Target, 2-amino-4-hydroxy-6-hydroxymethyldihydropteridine diphosphokinase from Gammaproteobacteria: MTRAYIGIGSNIDKRFHIIKVLEELAQEFEQLQVSPVYQTAAEGFNGEDFYNLVVGLETALSPFEMYSRLREIEASHLRIRMSQNQFISRTLDLDQLMYADRIIAGQHVVLPSPDIVEYAFVLKPLFDIVPDLIHPGLNKSIAQLWQEFDKTELQLQRVELQAT

Starting design, an 87-residue minibinder: MSEEKLKELFELFLFLFFEMFPMFVYRRARIRAWRRYARGGGDRRRLFYEELEKFFTNEEVFEEYFRDFLRLQLPVILRVVRKRARQ

The two are predicted to dock like this:
Amino acid sequence: MTRAYIGIGSNIDKRFHIIKVLEELAQEFEQLQVSPVYQTAAEGFNGEDFYNLVVGLETALSPFEMYSRLREIEASHLRIRMSQNQFISRTLDLDQLMYADRIIAGQHVVLPSPDIVEYAFVLKPLFDIVPDLIHPGLNKSIAQLWQEFDKTELQLQRVELQAT
Amino acid sequence: MSEEKLKELFELFLFLFFEMFPMFVYRRARIRAWRRYARGGGDRRRLFYEELEKFFTNEEVFEEYFRDFLRLQLPVILRVVRKRARQ
Repeated sequence: MTRAYIGIGSNIDKRFHIIKVLEELAQEFEQLQVSPVYQTAAEGFNGEDFYNLVVGLETALSPFEMYSRLREIEASHLRIRMSQNQFISRTLDLDQLMYADRIIAGQHVVLPSPDIVEYAFVLKPLFDIVPDLIHPGLNKSIAQLWQEFDKTELQLQRVELQAT
Repeated sequence: MSEEKLKELFELFLFLFFEMFPMFVYRRARIRAWRRYARGGGDRRRLFYEELEKFFTNEEVFEEYFRDFLRLQLPVILRVVRKRARQ
């Protein structure tokens, strides 16, 4: 079993899809750890705002098997949404952020994800659950990365999901 | 299998294909842009749009993306469709 961290985003029926995927991940993987959920503005277009969070989990899947499994989960959530065709709208976006201390620079798997140090909506929820975790590429804790992150235009708002 | 069920499965397949392929292209362009940034710096946003533009303007890039999408994600699409077929 290996510890991995997954970024989750959604901007269409986002409460439903996030609650559903958290239930699915808790059933499939062990020791699921869930960050606070944050609301962020849509980038590039006047679309709906995103909800973003991070989860930690234990997996027996390799990083490449995880890639395929995450795409399968996304596809199953797309099937639920079948009626909408927005180019930028994302029913569910699942991304590997970290997989233990591995460094992979592949064509479709890149670990640790560059998004960790680029986007507050990735870094803040990761900091919330694992501030002492070491980023293997940068050799800094998540807490150090958050301290160094430029917060001058930070637009994150913590939100609460309604339990069903 | 009924005609109605077959039509449903074809609709699901087409929907997944056309939703997942643009996302595959988007993600690949992000990775290619990040690699250029890691090697030589610059503007990440500009690099992303340059890599994305190659999909539309360079036939070899288009063919590589399409071939890789089929290899990596068509099995995923078919697994989802087959699960629906058993329902």

The site on the target comprises a helical stretch from Tyr67 to Arg79, the loop residues Arg81, Met82 and Arg90, a strand carrying Asp93 and Asp95, a loop from Ala105 to Val110, and the segment from Pro114 to Tyr119. The binder meets it mainly with helices 1 and 3. All structures and effects described here are predictions, and none rests on a binding measurement.

Step 1 makes the replacement R35H in binder helix 1, where Arg35 hydrogen-bonds to the backbone of target Ala105 and Gly106. The modelled interface is essentially unchanged, and the starting design stays. His35 keeps the Gly106 bond and, along with binder Trp34, packs on Ala105, which may offset the lost bond.

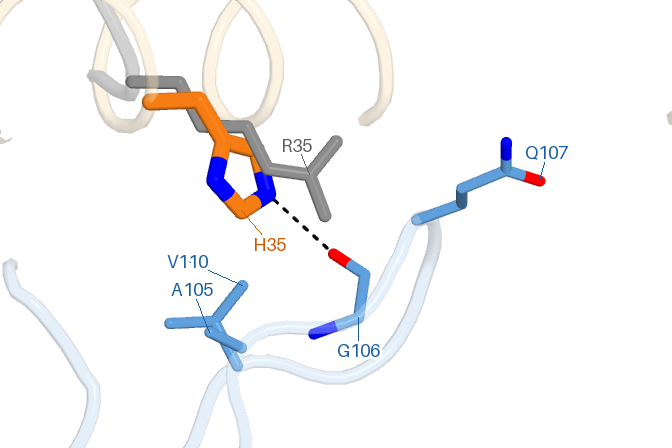
R35H beside target Ala105, Gly106 and Gln107, with the old side chain gray, the new one orange and target residues blue. Throughout, dashed lines are the polar contacts of just the one model drawn; only those that persist from model to model count as bonds in the text.

Step 2 combines M23Q, L72W and K83R. Met23 rests on target Arg90 and Leu72 on target His108, while Lys83 pairs with target Glu72 near the like-charged Arg69. The modelled interface deteriorates, and the set is dropped. Trp72 adds a hydrogen bond to His108 and Arg83 keeps the salt bridge, but Gln23 only grazes the target and binder Arg27 loses target Asp93. These losses may outweigh the gain.

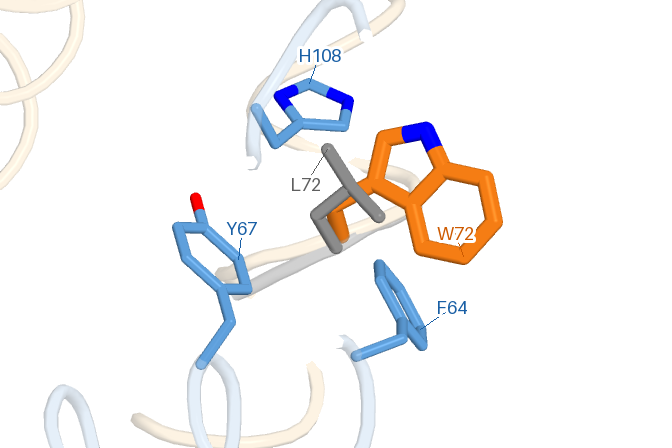
L72W with target Phe64, Tyr67 and His108.

Step 3 joins R30K and Q73M to R35H. Arg30 forms a salt bridge with target Asp115, Arg35 binds the target loop backbone, and Gln73, in helix 3, hydrogen-bonds to target Tyr67 and lies against Arg71. The modelled interface improves, making this the best design so far. Lys30 keeps the bridge, His35 binds as in step 1, and Met73 packs on Tyr67 and Arg71. Methionine plausibly suits the aromatic ring and the arginine's aliphatic stem. R35H alone was neutral, which points to the other replacements or to the combination.

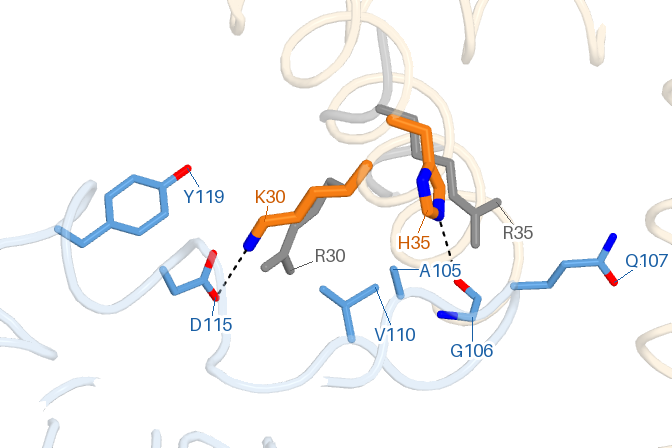
R35H and R30K with target Ala105, Gly106, Asp115 and Tyr119.

Step 4 tests K30R, R79Q and K83N. Lys30 pairs with target Asp115, binder Arg79 packs and pairs with target Glu72, and Lys83 now has no stable partner. The modelled interface deteriorates sharply, so none is kept. Arg30 still reaches Asp115 and Asn83 stays free, but neutral Gln79 scarcely meets Glu72. That lost salt bridge is a likely contributor.

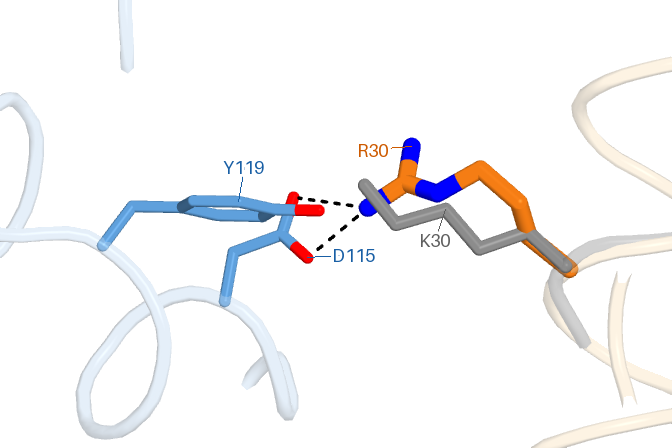
K30R with target Asp115 and Tyr119.

In step 5, E19V replaces a helix 1 glutamate that lies against target Leu78. A large deterioration of the modelled interface follows, and Glu19 stays. The variant has no reliable placement on the target, so contacts cannot supply a reason.

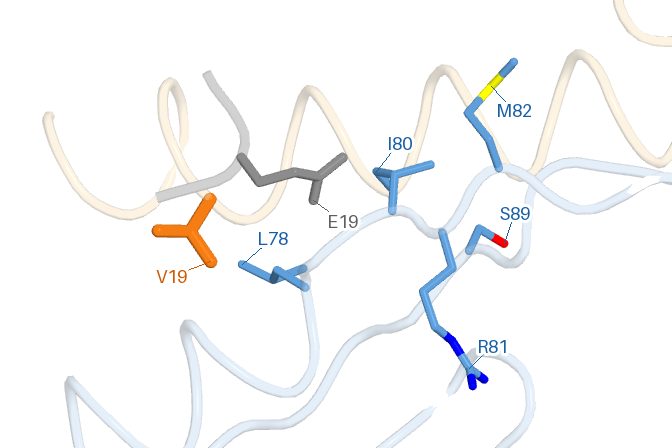
E19V with target Leu78, Arg81 and Met82.

Step 6 introduces F18V, W34I and V80Y. Phe18 has no lasting target contact, Trp34 covers target Ala105, Val110 and Pro114, and Val80 brushes target Glu72, Ala75 and Ser76. The modelled interface deteriorates greatly, and the set is discarded. No binding mode is predicted with confidence. Isoleucine may be too small for the nonpolar patch, or tyrosine too bulky beside the target helix.

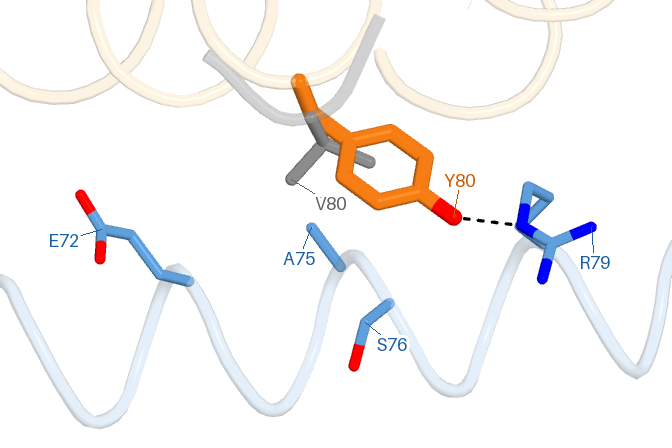
V80Y with target Glu72, Ala75, Ser76 and Arg79.

Step 7, F15T, shrinks a helix 1 residue that packs on target Leu78. The modelled interface holds about level, and the replacement is not adopted. Thr15 contacts target Ile80 instead, and binder Arg79 no longer packs on target Glu72. An aromatic ring appears dispensable at position 15.

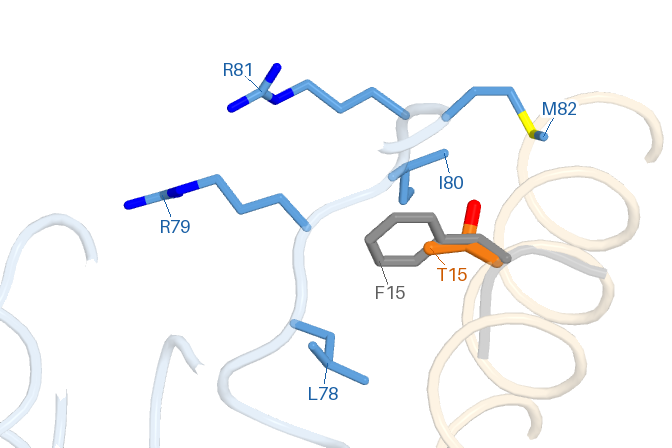
F15T with target Leu78, Ile80, Arg81 and Met82.

Step 8 brings together R27E, R44G and R79H. Arg27 forms salt bridges with target Glu74, Asp93 and Asp95, despite the nearby target Arg71. Arg44, in helix 2, pairs with target Glu118, and binder Arg79 with target Glu72. The modelled interface deteriorates severely, and the arginines are retained. The variant's position is uncertain. Removing these positive charges and setting a glutamate among carboxylates probably spoils the charge match, though the individual effects cannot be separated.

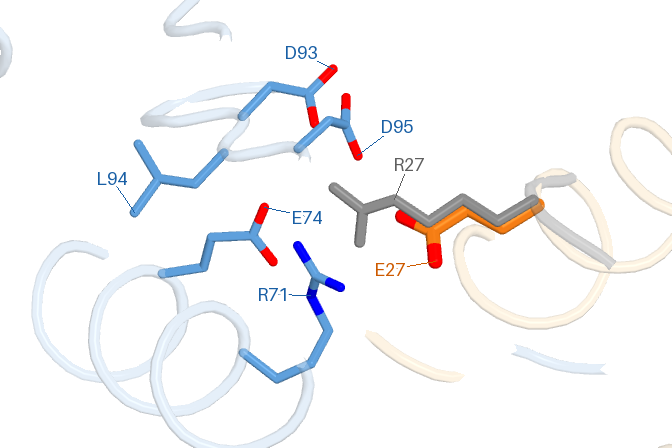
R27E, with the variant laid onto the earlier design's pose, beside target Arg71, Glu74, Asp93 and Asp95.

Step 9 makes L16V, I31V and W34F along helix 1. Leu16 sits on target Ala75 and Leu78, Ile31 on target Gln107, His108 and Val110, and Trp34 on target Ala105, Val110 and Pro114. Again the modelled interface deteriorates greatly, and nothing is carried forward. No dependable arrangement emerges. Each new side chain is smaller, so together they may leave too little nonpolar surface in contact.

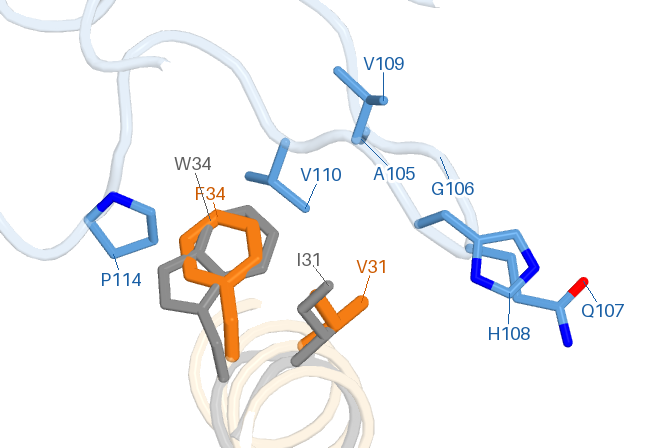
I31V and W34F with target Gln107, His108, Val110 and Pro114.

Step 10 combines F15T, F18V and E19V. Phe15 and Glu19 both touch target Leu78, while Phe18 lacks a partner. There is little change in the modelled interface, and the best design so far stands. Thr15 meets target Ile80, Val18 stays free and Val19 packs on Leu78, while binder Arg79 loses its packing on target Glu72. The cost of E19V in step 5 thus seems to depend on its neighbours, in a way the contacts do not explain.

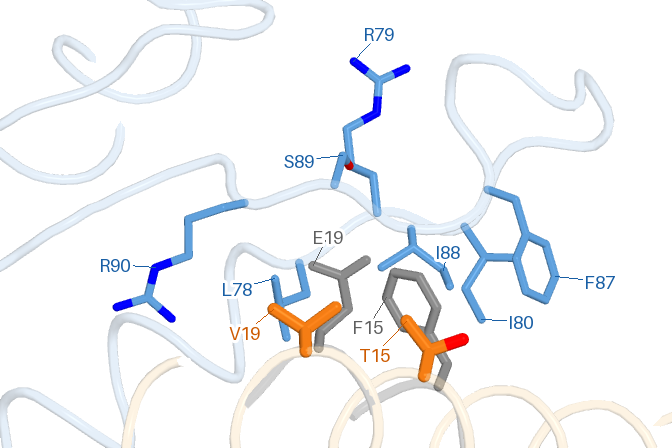
E19V and F15T with target Leu78, Ile80 and Arg90.

Step 11, M20G, removes a helix 1 side chain that rests on target Ala75. The modelled interface deteriorates markedly, so Met20 remains. Gly20 makes no steady contact, and packing is also lost between binder Arg44 and target Glu118 and between binder Met73 and target Tyr67. Glycine probably leaves a gap and may loosen the helix.

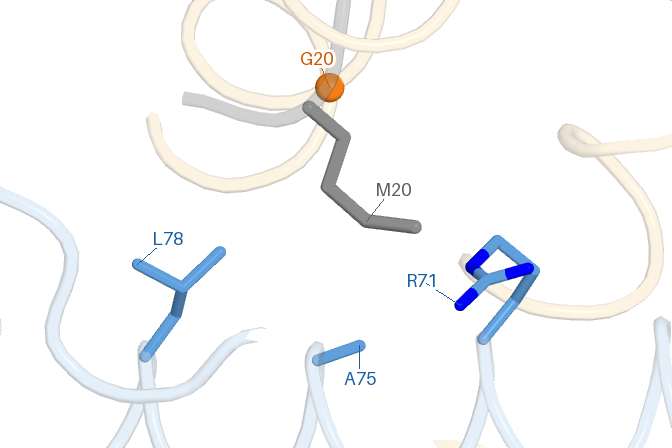
M20G with target Arg71, Ala75 and Leu78.

Step 12 tries M20K, R27N and D68E. Met20 touches target Ala75, Arg27 engages the target's acidic cluster, and Asp68, in helix 3, lies against target His108. The result is a steep deterioration of the modelled interface, and the set is dropped. The binder cannot be placed with confidence. Lysine may bring charge into a nonpolar contact, and asparagine cannot form the arginine's salt bridges.

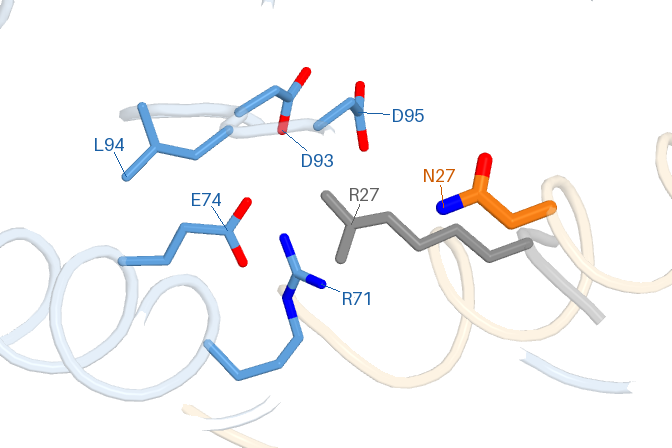
R27N with target Arg71, Glu74, Asp93 and Asp95.

Step 13 applies E19L to the glutamate against target Leu78. The modelled interface deteriorates strongly, and the replacement is discarded. No trustworthy pose is obtained. Glutamate may suit the neighbourhood of target Arg81, with which it pairs in the starting design, but step 10 shows that its charge is not always needed.

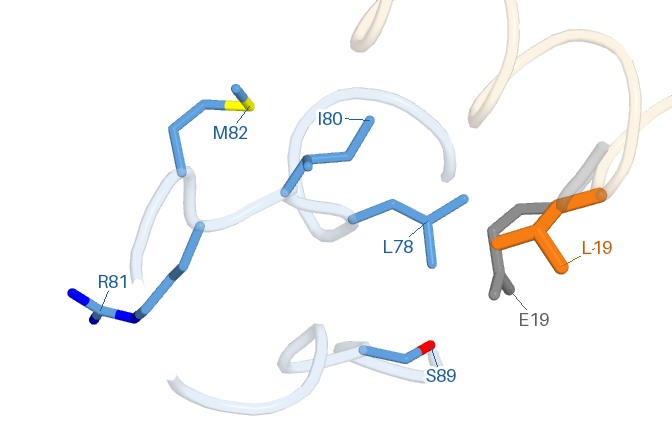
E19L with target Leu78, Arg81 and Met82.

In step 14, R28V changes a helix 1 arginine that by now only skims target Gln107 and His108. The modelled interface improves, and the variant becomes the best design so far. Val28 itself hardly touches His108, but binder Phe24 now packs on it. Removing a long, charged side chain may let the two rings settle together.

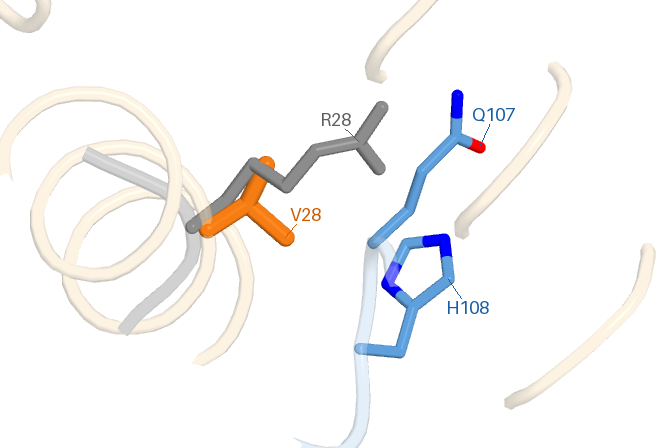
R28V with target Gln107 and His108.

Step 15 combines F15W, V28H and K30R. In this design Phe15 packs on target Leu78, Arg81 and Met82, Val28 grazes target His108, and Lys30 pairs with target Asp115. The modelled interface deteriorates by a wide margin, and none is kept. Trp15 hydrogen-bonds to the Leu78 backbone and packs on Arg81 and Met82, His28 packs on His108, and Arg30 keeps the bridge. These contacts do not account for the decline.

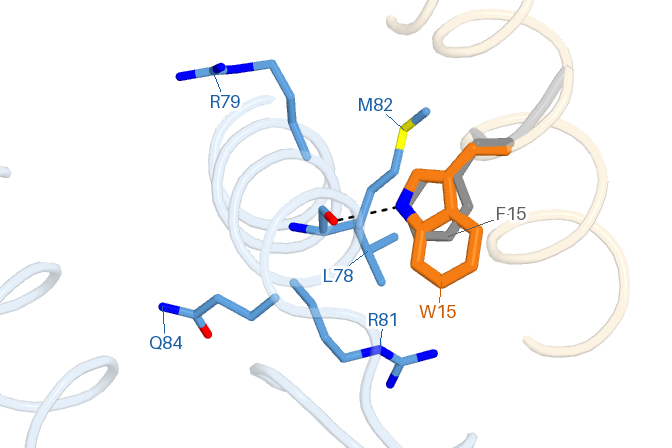
F15W with target Leu78, Arg81 and Met82.

Step 16, Q87E, alters the binder's C-terminal residue, which has no stable target contact. The modelled interface is about the same, and Gln87 stays. Glu87 forms a salt bridge with target Arg79, and binder Leu12 and Arg84 gain packing on target Met82 and Arg79, respectively. A bridge at an exposed chain end may be worth little.

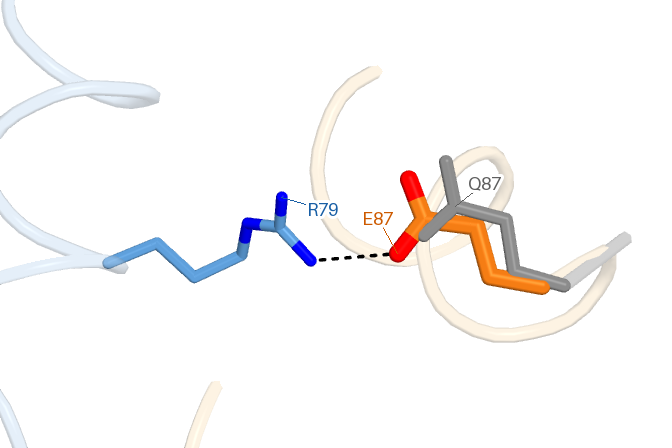
Q87E with target Arg79.

The best design overall is that of step 14, carrying R28V, R30K, R35H and Q73M. Its modelled interface is confidently predicted and greatly improved over the start.

Final design: MSEEKLKELFELFLFLFFEMFPMFVYRVAKIRAWHRYARGGGDRRRLFYEELEKFFTNEEVFEEYFRDFLRLMLPVILRVVRKRARQ

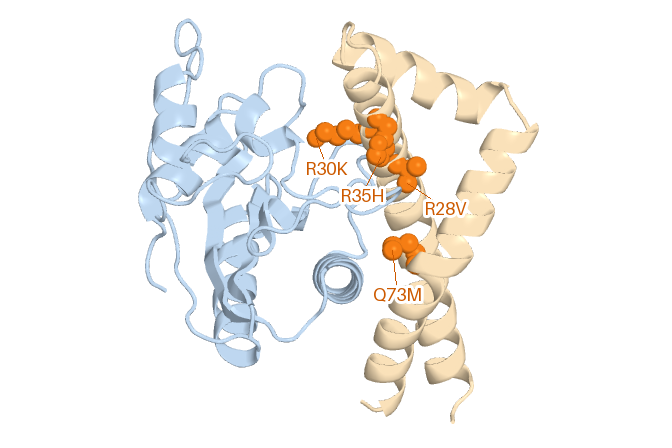
The final complex, with the target pale blue, the binder pale orange and side chains that differ from the start as orange spheres.

Against this target, the predictions favor positive binder residues facing its acidic groups: Arg27 at Glu74, Asp93 and Asp95, Lys30 at Asp115, Arg44 at Glu118 and Arg79 at Glu72. They also favor full-sized nonpolar side chains, with binder Leu16 and Met20 on the target helix around Ala75, Met73 against target Tyr67, and Ile31 and Trp34 over target Val110 and its neighbours. Much of this evidence comes from combined replacements, whereas the value of Met20 over glycine and of Val28 over arginine is shown singly. A small residue at binder position 28 appears to let Phe24 reach target His108, and positions 15, 35 and 87 tolerate some change. The predictions argue against removing the paired positive charges, trimming the nonpolar anchors, or replacing binder Glu19 with valine or leucine on its own. An added hydrogen bond or salt bridge does not by itself ensure a better modelled interface.